User: A histidine on a short helix marks this site on the target, a peptidyl-prolyl cis-trans isomerase from Flavobacterium branchiophilum. My starting design is a 94-residue minibinder.

Target: MSLKTVLICAITSCLFINCSQQQQARKPVSQSSGTFMKESAERNKKLIAQEESAIAQLIKADTASHYIASSKGYWYAYENQNTKDTLKPKRGNVAIFDYEIKQLNGAVIYSKNELQTQNYLVDKQNIMMGLRDGIKLMHKNETVKFIFPSHIAFGYHGDNHKIGSNQPLICTVTLNDIK

Binder: DEFIEELKELLENNSPEEIMKEFSEDEEVVDPKEFKKEFEKHGLNPNLLTKEEIEFLGFLYRIAKKKYGEDSEEVKELLKYFSEFAPSSKERIQ

Structure prediction before any mutation:
């Protein structure tokens, strides 16, 4: 007997039970699972569009910086670039960096002093999604200002501290060393 | 394959609560932290999902994996279907 047949039977049983519940003249149930998922997708599409619009306005207003769009869905600008060095952090290296985190309006969420110097084991520690990728772009002694939409930062869940749900972030990172 | 179309029909006719109640009566509680890691591994972005959404999608994934096996076509089809709702940030180009 195949596993496909077992799951199909289970799906049919679920439909059978749903009919039984309706036979009990119960009140209308909550939304279907299909509607639940469609509304989730539409919500995210609107959220991303709103955040990208806000980021585009920020970038347009910041004429002093040259922003690059990452294929990963965030933007960054070099504040100090090191074109002589070819070494970048790789999985298993220790990236030693300082950073700060701000709201898009520039309000500081975490200062550099509060966060202190980080010793990040590349791809072996669970730091913010955007920084896991962004740090790999950097050479020693570079400072990069990253702009992360919330889905590339902490998403719906926040960090259980100062960063709440759906917060796009400006992260300015200085890579001090790669070991 | 007929699997994904039958799944869609089930999803259209039943709420998340009804599906989870029916299939999980004797099963362990789903750990959202575990499914966040699995979802990232399979090209989904859990940052696009609420806690409740991760619980439901993780539930469906666990059931499909238990019944069909991790490497089954059914699990692959399920994950592809999920990606319509929470695509990886790596799939976005600005």

How do they meet?

Advisor: The binder's loop from Asn45 to Thr50 lies against that histidine, His151, and its neighbors, while binder helices cover the target's Ser33, Phe36 and Met37. Every structure and every effect on binding here is computed, not measured.

User: Does L48E+F85L weaken or strengthen the predicted association?

Advisor: Weakens it. Binder Leu48 rests against the target's Asn44 and His151, whereas glutamate keeps only the backbone hydrogen bond to Asn44. Binder Leu85 still meets target Met37 and adds a backbone bond to Asn44, but binder Glu40 loses its salt bridge to target Arg132. Putting a charge in place of nonpolar packing may be the cost.

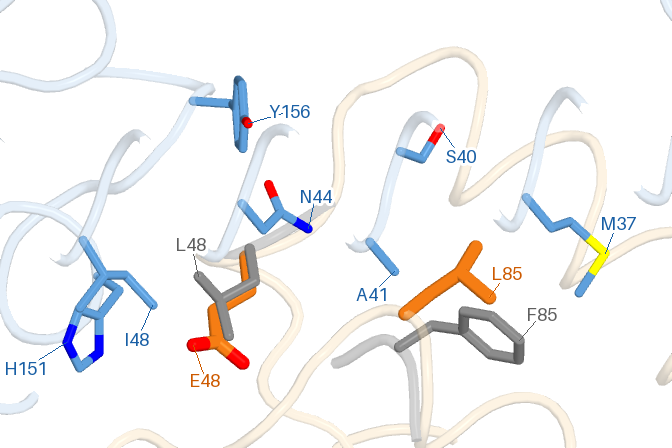
L48E+F85L near target Met37, Asn44 and His151, with old side chains gray, new ones orange and target residues blue. Only one of the repeated predictions is pictured each time, with dashes for its possible hydrogen bonds; only those that persist from model to model count as bonds in the text.

User: So if I introduce P16Q+E17D+E22Q+L48Q, does predicted binding go down?

Advisor: Yes, it drops. Binder Gln48 keeps touching target His151 but no longer nestles against Asn44. Gln16 trades proline's packing against target Ser33 for a backbone hydrogen bond, and the Arg132 salt bridge goes again. Binder positions 17 and 22 make no lasting contact, so the other changes are likelier causes.

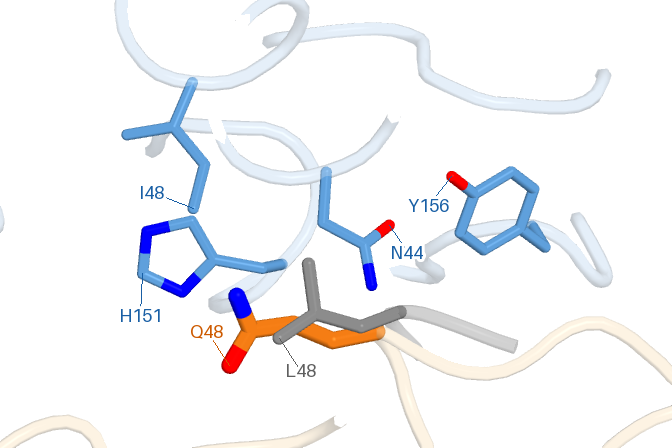
L48Q beside target Asn44, Ile48 and His151.

User: Quick sanity check on E6S+I63Y: gain, loss, or wash?

Advisor: A predicted wash. The binder gives up Glu6's contact with target Ile8 and Ile63's faint one with Leu7, suggesting that neither matters much.

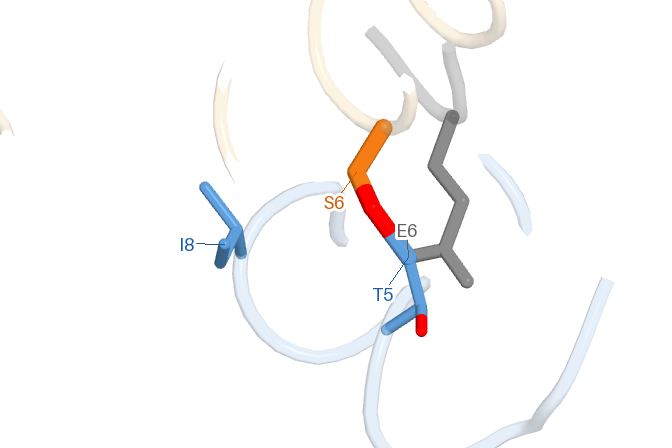
E6S near target Thr5 and Ile8.

User: Does E53Q+S89T weaken or strengthen the modelled association?

Advisor: Weakens it. Binder Gln53 preserves the contact with target Phe36 and the hydrogen bond to Ser40 but, being neutral, forfeits the salt bridge to Arg43. Thr89 loses touch with target Ile152, yet that contact also vanishes harmlessly in the previous trial, which points toward the missing charge.

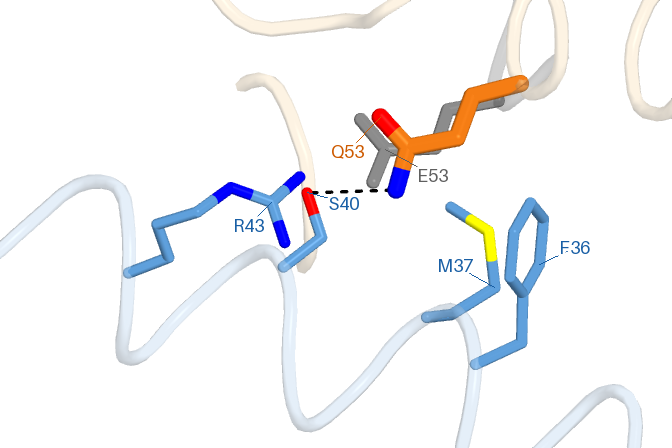
E53Q among target Phe36, Ser40 and Arg43.

User: If I introduce D1S+N45G, is binding expected to fall?

Advisor: Yes. Binder Asn45 leans on target Met129 and hydrogen-bonds to the His151 backbone. Glycine does neither and may loosen the loop. Binder position 1 lies outside the interface, so N45G is the likelier cause.

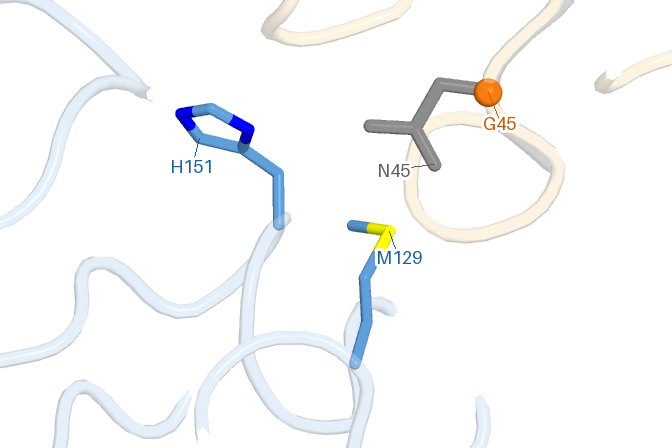
N45G beside target Met129 and His151.

User: And I19Y+N45H+N47I+K90E: gain, loss, or wash?

Advisor: A large predicted loss, with no reliable placement of the binder, so the new contacts are unknown. In the parent sequence, Asn45 and Asn47 bond to the target backbone at His151, and Asn47 also at Ala153. Isoleucine lacks asparagine's amide, a plausible problem, but the binder's contacts from Ile19 to Ser33 and Lys90 to Lys72 are also at stake.

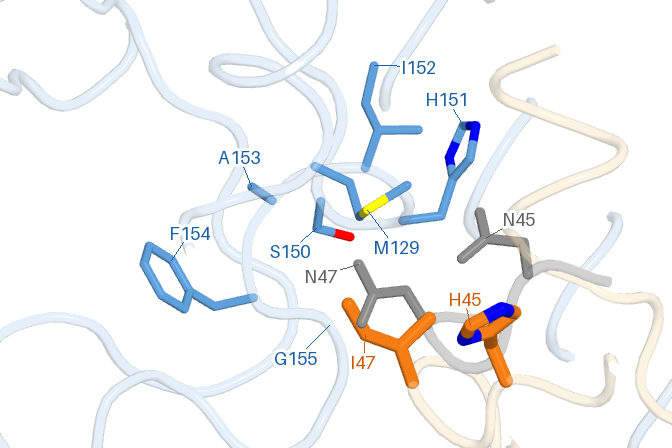
N45H and N47I by target Met129, His151 and Ala153.

User: What does I19V+E22Y+L48A+T50N do to the predicted association?

Advisor: Weakens it greatly. Binder Ala48 only grazes the target's Asn44 and His151, probably being too short, while Asn50 retains threonine's contact with target Tyr156. The binder also moves, and its Leu11 and Asn14 lose their backbone pairing with target Ser33. No single substitution can be blamed.

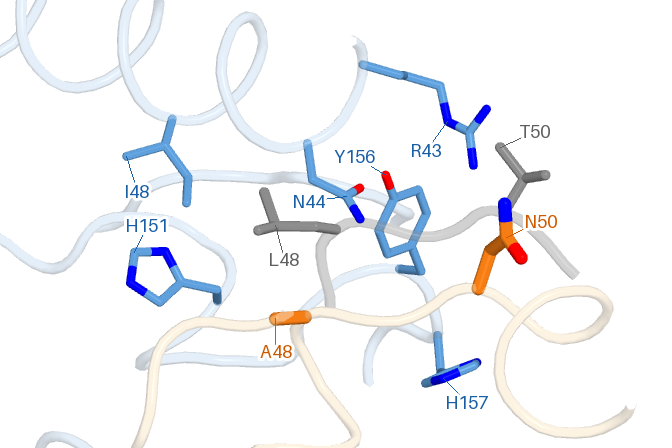
L48A and T50N near target Asn44, His151 and Tyr156.

User: So if I introduce K51D+R92Y, does modelled binding go down?

Advisor: No, it holds steady. Binder Asp51 gains a hydrogen bond to target His157, which lysine only brushes, while Tyr92 has less contact with target Ile48 than arginine does. These may cancel, or both may be minor.

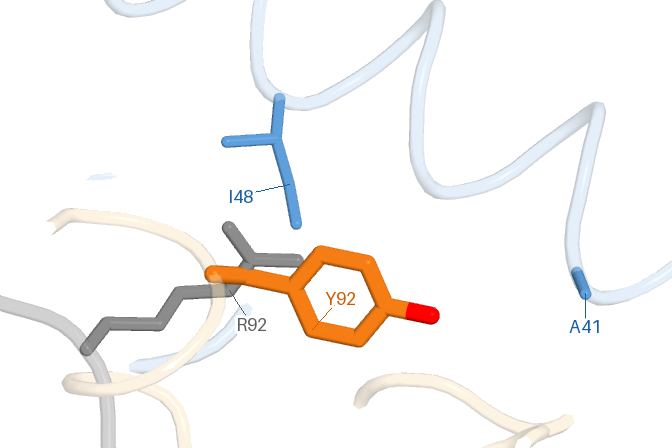
R92Y near target Ala41 and Ile48, with the old binder laid onto the new pose.

User: Quick check on G69Q+F82L: gain, loss, or wash?

Advisor: A wash, as computed. Binder position 69 stays clear of the target, and leucine at 82 skims target Met37 just as phenylalanine does.

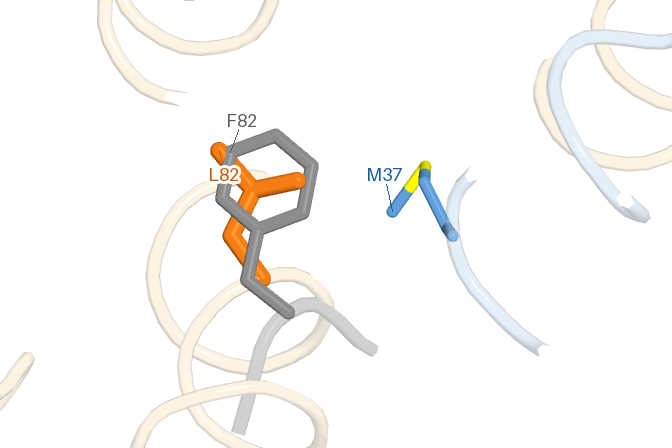
F82L beside target Met37.

User: Does L10V+E18I+N47A+F82M weaken or strengthen the expected association?

Advisor: Weakens it. Binder Ala47 still touches target His151 and pairs with the Tyr156 backbone, but loses asparagine's bonds to His151 and Ala153, which may matter most. However, the binder's Val10, Ile18 and Met82 also lose their predecessors' contacts, and the Arg132 salt bridge breaks.

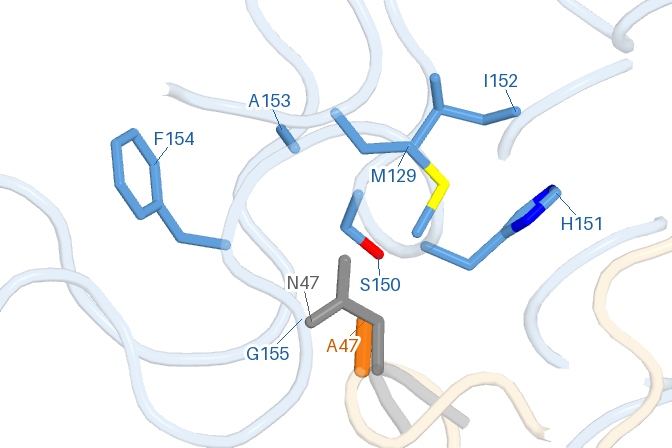
N47A along target His151, Ala153, Phe154 and Gly155.

User: If I introduce L57M+F85V, does predicted binding drop?

Advisor: No, it goes up, and this becomes the parent sequence. Both binder positions keep their nonpolar contact with target Met37. Val85 also meets target Ser40 and forms a backbone bond to Asn44, while binder Leu48 gains one to Arg43. A smaller side chain may let the helices settle closer, though Leu85 makes the same Asn44 bond in a weaker design, and Met57 may share the credit.

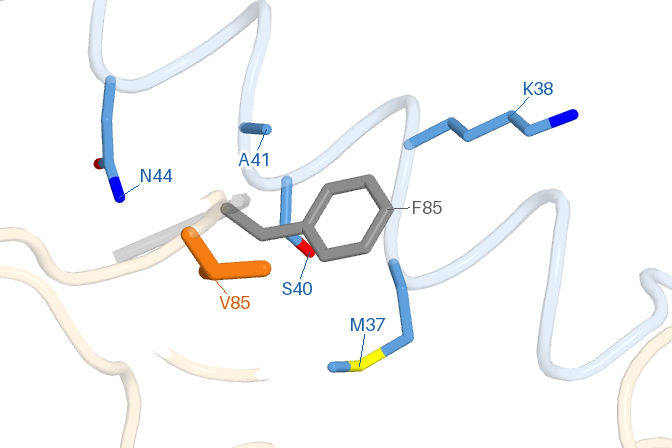
F85V among target Met37, Ser40, Ala41 and Asn44.

User: Next, E12D+N13K: gain, loss, or wash?

Advisor: A predicted wash. Binder Asp12, like glutamate, only skirts target Ser32 and Gly34. Lys13 adds a backbone hydrogen bond to target Lys27, apparently too peripheral to help.

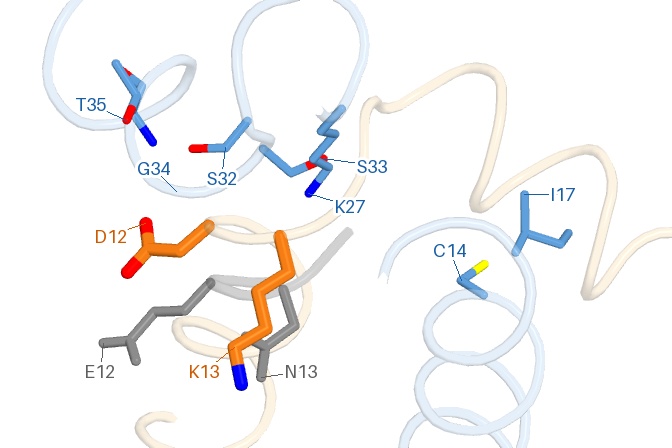
E12D+N13K near target Lys27, Ser32 and Gly34.

User: Does F23Y+S89R weaken or strengthen the computed association?

Advisor: Does neither. Binder position 23 is now off the interface. Arg89 lies against target Lys72, which serine only grazes, but their like charges may offset any benefit.

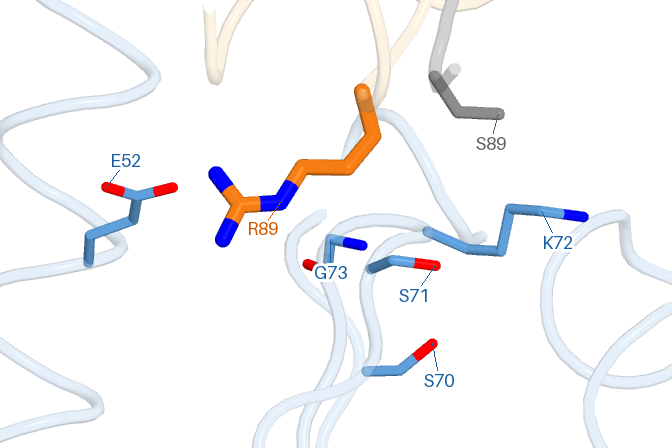
S89R near target Ser71 and Lys72.

User: So if I introduce D26Y+L49T+E53Y+M57W, does predicted binding go down?

Advisor: Yes, sharply, and no dependable complex emerges. Binder Tyr53 cannot replace glutamate's salt bridge to target Arg43, and bulky Trp57 may crowd target Met37. Both reasons are inferences, since binder Leu49, whose backbone bonds to target His157, and the noncontacting Asp26 change too.

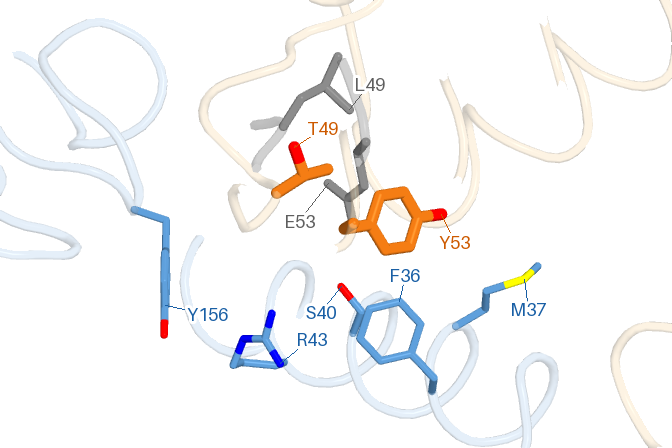
E53Y and L49T near target Phe36, Arg43 and Tyr156.

User: Quick check on E6S+E12D+K51D+S89P: gain, loss, or wash?

Advisor: A predicted gain, making this the parent sequence. Binder Pro89 sits against target Ile152, where the outgoing serine only brushes Ser71 and Lys72. Binder Ser6, Asp12 and Asp51 hardly engage the target, and Leu49 loses its bond to His157. Those three substitutions each appear in earlier neutral trials, so proline's rigid, nonpolar ring is the likeliest contributor, though it is never tried alone.

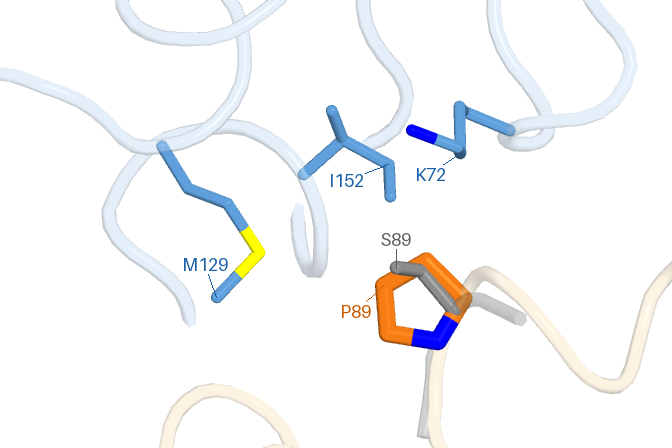
S89P near target Lys72, Met129 and Ile152.

User: Which design is best overall, and what does this target want?

Advisor: The best carries E6S+E12D+K51D+L57M+F85V+S89P, with a confidently modelled interface and better predicted binding than the start.

Final binder: DEFIESLKELLDNNSPEEIMKEFSEDEEVVDPKEFKKEFEKHGLNPNLLTDEEIEFMGFLYRIAKKKYGEDSEEVKELLKYFSEVAPSPKERIQ

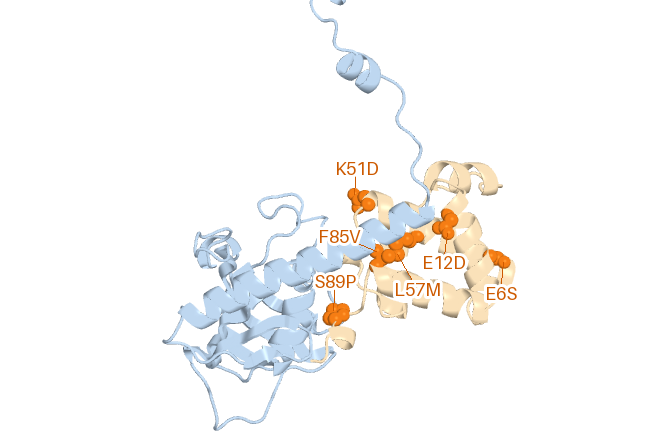
The whole final complex, with the target pale blue, the binder pale orange and side chains that differ from the start as orange spheres.

The predictions favor a binder loop with Asn45 and Asn47 bonding to the target backbone around His151, and Leu48 filling the space by target Asn44. They favor acidic binder residues at 53 and 40, facing target Arg43 and Arg132. Target Met37 suits moderately sized nonpolar partners, here Met57 and Val85, and target Ile152 appears to suit Pro89. The binder's Leu11, Asn14 and Pro16 hold the edge at target Ser33.

Most of this rests on combined substitutions, but the predictions argue against replacing either loop asparagine, making position 48 polar or tiny, removing the charge at 53, or putting large aromatics at 53 and 57 together.